The target was a Tox-MPTase4 domain-containing protein from Flavobacteriaceae.

Target sequence: MIKNSTELIAFHEMSHVKHFEEVGEVVYKNLKDLDKEMYVWKQILNNRSKWTKVELNDALKSINRLRVKKYDLEPIKIK

Starting nanobody, numbered sequentially along the chain: QVQLQESGGGLVQAGGSLRLSCAASGYTVSSLIMGWYRQAPGKEREFVAAIFEDGSTLYADSVKGRFTISRDNAKNTVYLQMNSLKPEDTAVYYCAALRTLDGYTIYWGQGTQVTVSS

All structures and effects on binding were computed with a model rather than measured.

## Variant 1

With F52V and L58N in the nanobody, predicted affinity fell sharply from that of the starting design. In CDR2, F52 had rested against target N30, and L58 against target V26 and N30. The variant could not be placed reliably, possibly because the smaller valine and polar asparagine covered this patch poorly.

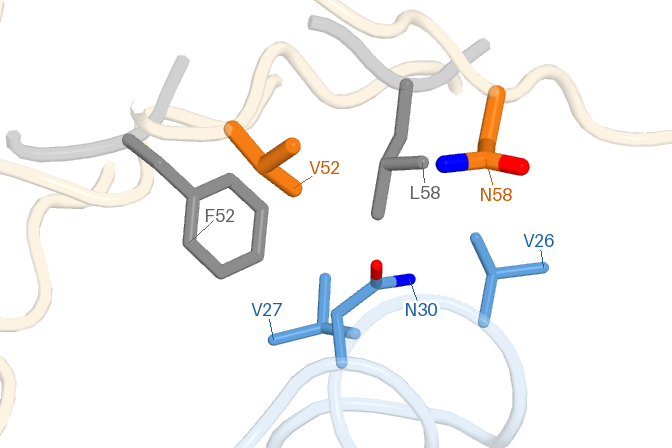
L58N and F52V near target V26, V27 and N30, with old side chains gray, new ones orange and target residues blue. In every panel, a dashed line is a polar contact in that particular model; some don't hold up in repeat predictions, and the text doesn't count them.

## Variant 2

Y104M and T105E left predicted affinity essentially unchanged. In CDR3, methionine kept the tyrosine's contacts with target D35 and Y39 and exchanged M38 for H19 and L31. E105 formed a salt bridge with target K42, which threonine had only grazed. This charge pairing brought no net benefit in the combination, and the starting design remained the running best.

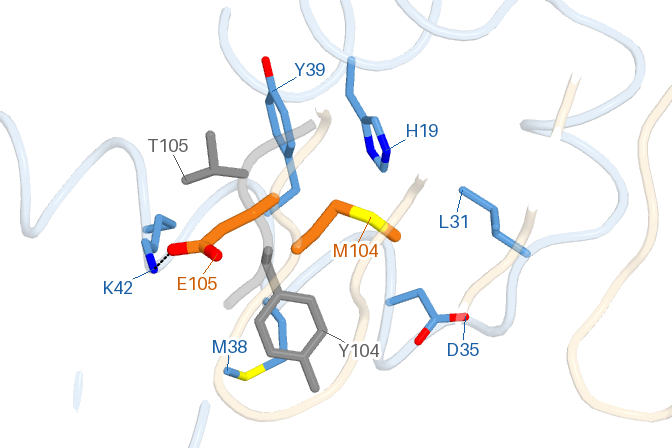
Y104M and T105E with target H19, L31, D35, M38, Y39 and K42.

## Variant 3

The variant carrying F52T and L58F was less likely to bind, by the model. The short threonine lost the contact with target N30, while F58 reached N30 but not V26. Moving the aromatic ring within CDR2 thus appeared not to replace the original packing.

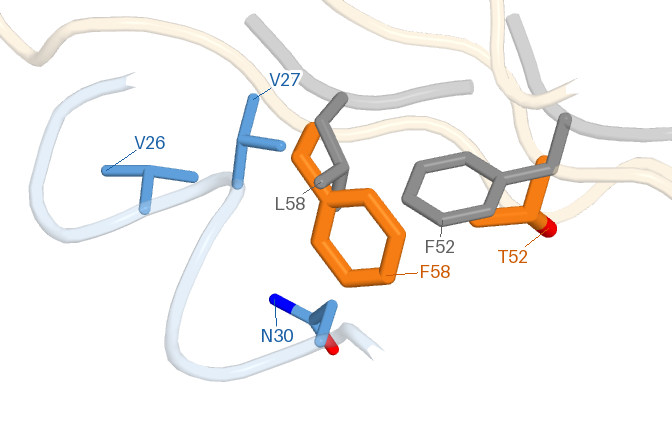
L58F and F52T near target V26, V27 and N30.

## Variant 4

F52Y and L58Q made no appreciable difference to predicted affinity, and neither was retained. Y52 still lay against target N30, and Q58 against target V26 and N30. Preserving the ring at 52 and a side chain of similar reach at 58 apparently allowed both positions to become more polar.

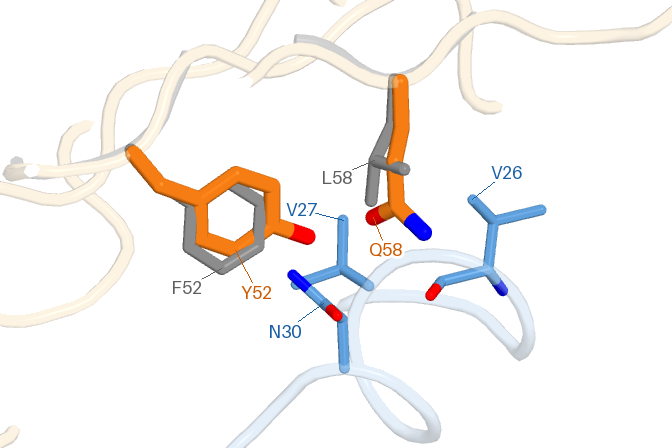
L58Q and F52Y beside target V26, V27 and N30.

## Variant 5

Together, I33R, L58W and Y104R were expected to hurt binding severely. I33 in CDR1 had lightly touched target L31 and D35, while L58 and Y104 had packed directly against the target. No dependable binding geometry emerged. Added bulk or positive charge may have been responsible, but the effects could not be separated.

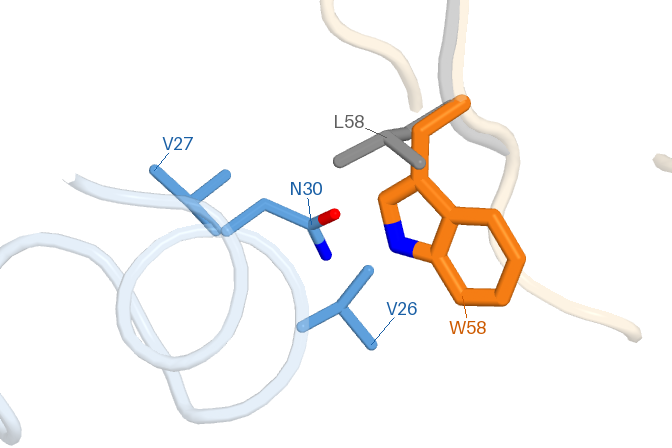
L58W, overlaid on the earlier design's pose, with target V26, V27 and N30.

## Variant 6

Predicted affinity dropped steeply with A50W and L98F. A50 in CDR2 had been at the edge of contact with target V27, and L98 in CDR3 had packed against the same valine. Larger rings may have crowded this spot, although the modelled complex was too uncertain to show it.

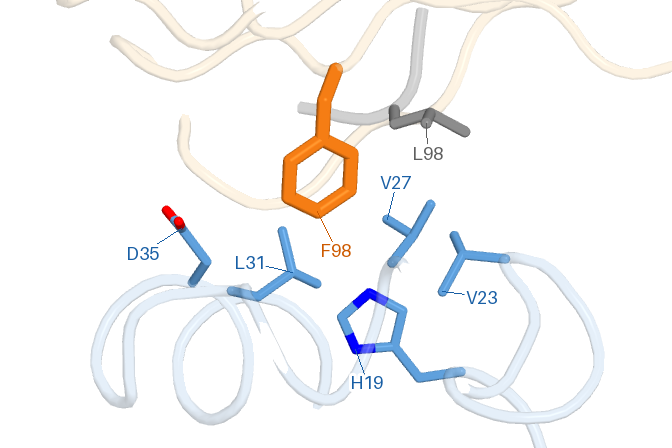
L98F with target H19, V23, V27, L31 and D35.

## Variant 7

T105A and I106L made binding much less likely, by the model. In CDR3, T105 had only brushed target K42, whereas I106 had sat against target E22 and V23. Leucine is as hydrophobic as isoleucine but branches farther from the backbone, which may have spoiled the fit. Without a trustworthy structure, this remained tentative.

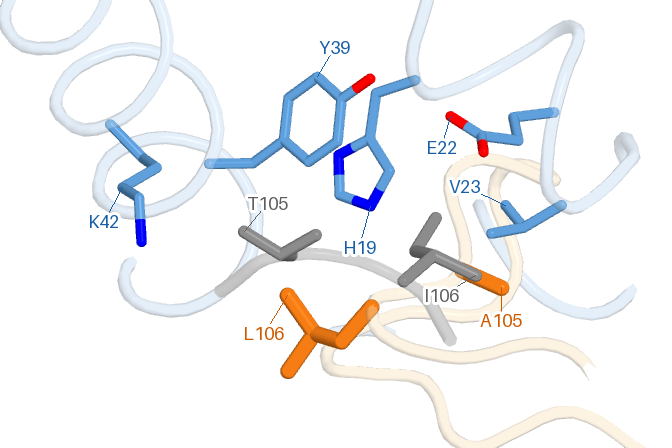
I106L and T105A, superimposed on the earlier design's pose, near target H19, E22, V23, Y39 and K42.

## Variant 8

Combining L58V with I106L lowered predicted affinity. The shorter V58 held target V26 but lost N30, and L106 kept only a glancing contact with target E22. Elsewhere in CDR3, L98 left target V27 and R99 lost its packing and salt bridge with target D35. New contacts of T100 with target D35 and Y104 with target H19 apparently did not compensate.

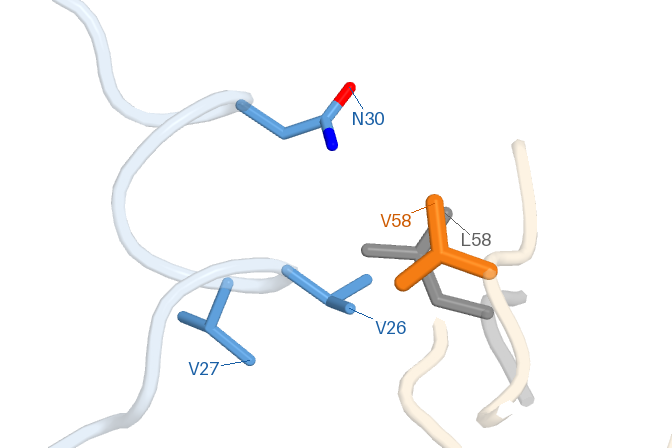
L58V near target V26, V27 and N30.

## Variant 9

D54G, T105I and I106L produced a large fall in predicted affinity. D54 in CDR2 had made no lasting target contact, and the variant's position on the target was unresolved. As in variants 7 and 8, a loss accompanied I106L, suggesting a preference for isoleucine against target E22 and V23, although the substitution was never tested alone.

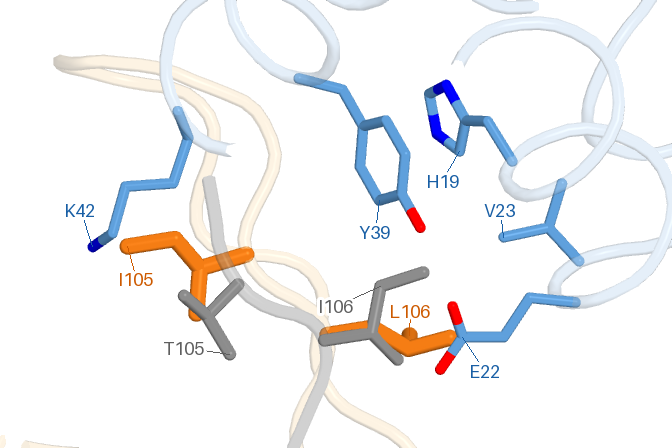
I106L and T105I, laid over the earlier design's pose, with target H19, E22, V23, Y39 and K42.

## Variant 10

The pair L98I and T100R was expected to hurt binding greatly. In CDR3, L98 had contacted target V27, while T100 had no consistent partner. Altered branching or a long, charged side chain might have disturbed the loop, but no credible complex was available to explain the result.

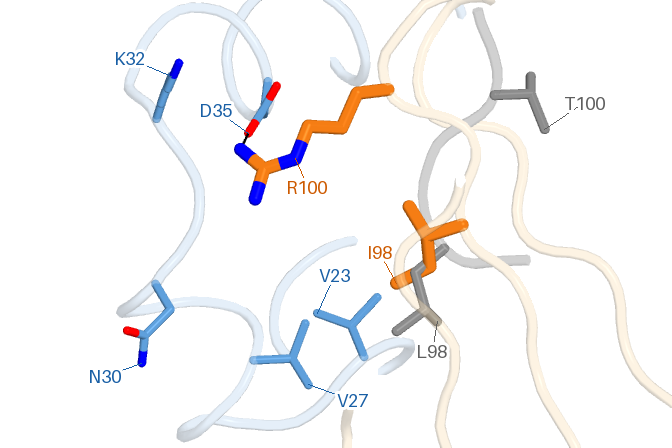
L98I and T100R with target V23, V27, N30, K32 and D35.

## Variant 11

With L58S, Y104T and I106H, the nanobody was far less likely to bind, by the model. Each substitution put a more polar side chain at a packing position, and those at 58 and 104 were also smaller. The binding mode became uncertain, plausibly through lost packing on target V26, V23 and Y39.

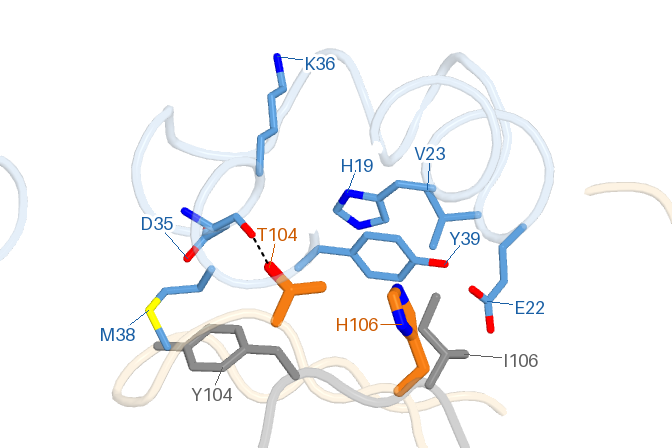
Y104T and I106H near target H19, E22, V23, D35, M38 and Y39.

## Variant 12

Predicted affinity rose with E53D, L58E and D102E, and this variant became the running best. In CDR2, position 53 stayed out of steady contact, and E58 kept target V26 but lost N30. In CDR3, E102 formed a salt bridge with target R67, which the shorter aspartate had not engaged.

The rest of the loop also changed partners. T100 packed against target D35, the L101 backbone hydrogen-bonded to it, and Y104 hydrogen-bonded to target H19. L98 left target V27, and R99 gave up its packing and salt bridge with target D35. The new charge pair and loop contacts may explain the gain, but no substitution was isolated.

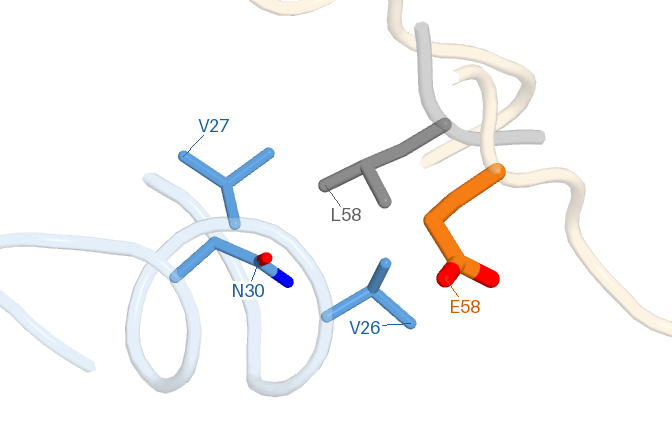
L58E beside target V26, V27 and N30.

## Variant 13

L101G and T105A were expected to help binding, and both were carried forward. G101 preserved the hydrogen bond to target D35, which came from the backbone and needed no leucine side chain. A105 lost the hydrogen bond that T105 had been making to target K42. The contacts did not explain the improvement, though glycine may have let the loop settle more easily. T105A was evidently not harmful in every setting, despite variant 7.

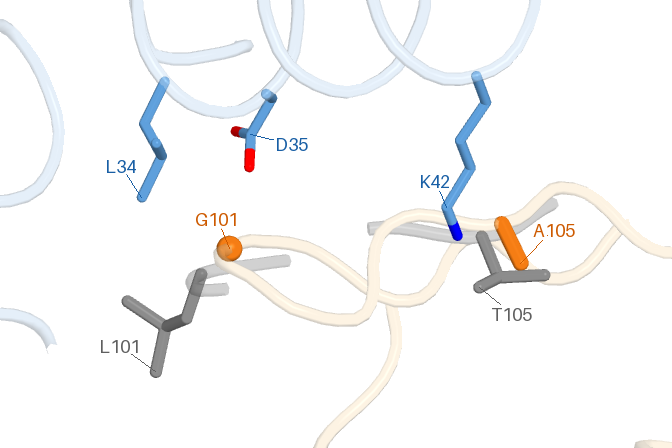
L101G and T105A with target L34, D35 and K42.

## Variant 14

I33L, F52Y and Y104F reduced predicted affinity markedly. Position 33 shifted from a faint contact with target L31 to packing on V27, and Y52 stayed against target N30. F104 lost the tyrosine's hydrogen bond to target H19 but retained its packing on H19, D35 and Y39 and its backbone bond to K42. These modest changes did not readily account for so large a loss.

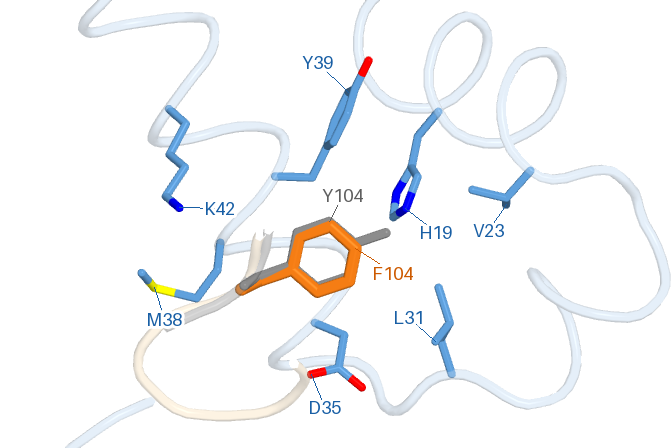
Y104F among target H19, V23, L31, D35, M38, Y39 and K42.

## Variant 15

G103F and Y104F made the nanobody more likely to bind, by the model, giving a new running best. F103 had no steady target partner, whereas glycine had grazed target K42. F104 again gave up the hydrogen bond to target H19, but now added target L31 to its other contacts. A nonpolar ring may suit that leucine, and F103 may have shaped the loop. Y104F alone therefore seemed unlikely to explain the loss in variant 14.

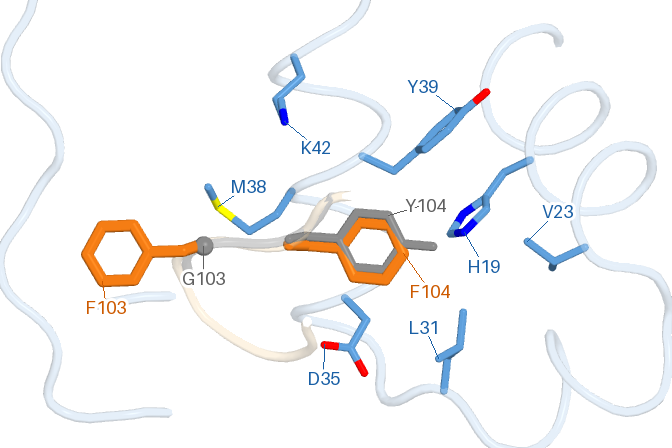
Y104F and G103F with target H19, V23, L31, D35, M38, Y39 and K42.

## Variant 16

Predicted affinity fell with E102D and F104Y. D102 kept the salt bridge to target R67 and the packing on L73, and added a backbone hydrogen bond with R67. Y104 regained the bond to target H19 but lost L31. I106 also stopped packing on target Y39, as did framework W108 on target E22. The added hydrogen bonds apparently did not offset the lost packing.

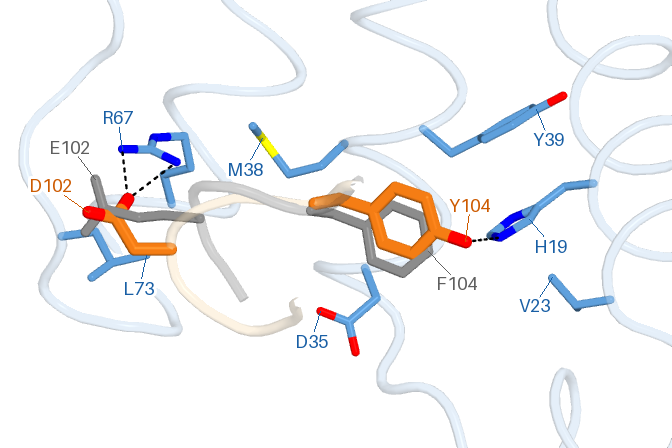
F104Y and E102D with target H19, D35, Y39, R67 and L73.

## Variant 17

T100Y and F104Y were expected to hurt binding substantially. Y100 kept the threonine's contact with target D35, packed on target H19 and L31, and hydrogen-bonded to H19. Y104 lost target L31 and D35, suggesting that the rings competed for the same surface. Once more, I106 lost its packing on target Y39 and W108 its packing on target E22.

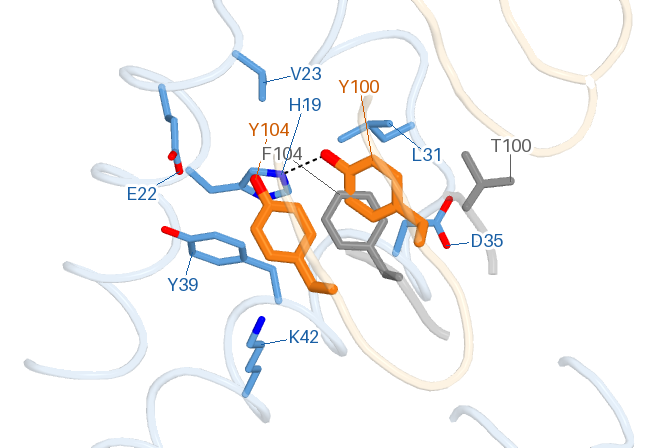
F104Y and T100Y near target H19, E22, L31, D35, Y39 and K42.

## Final design and target preferences

Variant 15 was the overall best, with far higher predicted affinity than the start and a confidently modelled interface. It carried E53D, L58E, L101G, D102E, G103F, Y104F and T105A.

Final sequence: QVQLQESGGGLVQAGGSLRLSCAASGYTVSSLIMGWYRQAPGKEREFVAAIFDDGSTEYADSVKGRFTISRDNAKNTVYLQMNSLKPEDTAVYYCAALRTGEFFAIYWGQGTQVTVSS

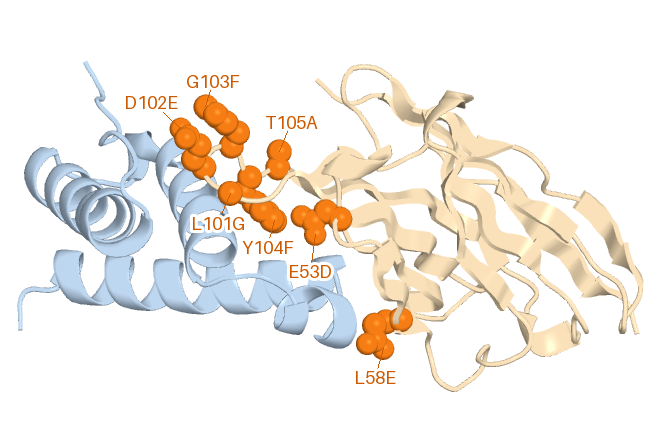
The final complex, with the target pale blue, the nanobody pale orange and side chains that differ from the start as orange spheres.

The predictions favored a binder that covered the target's helical surface with both framework and loops. Framework Y37 and R45, never varied, hydrogen-bonded to the backbone of target V23 and E22, respectively, while F47 covered target V26 and V27 and W108 packed and hydrogen-bonded with target E22. In CDR2, the model preferred an aromatic ring at 52 against target N30 and a medium-length side chain at 58 against target V26, where leucine, glutamine and glutamate were all accommodated.

In CDR3, the favored arrangement placed L98 against target L31, a compact T100 and the G101 backbone against target D35, and an acidic residue at 102 against target R67. Phenylalanine at 104 spanned target H19, L31, D35 and Y39, and isoleucine at 106 met target E22 and Y39. Alanine sufficed at 105.

Although every substitution was tested in combination, the predictions argued against small residues at 52, short or bulky ones at 58, added bulk at 50, 98 or 100, replacing I106, and trading packing around 104 for extra hydrogen bonds.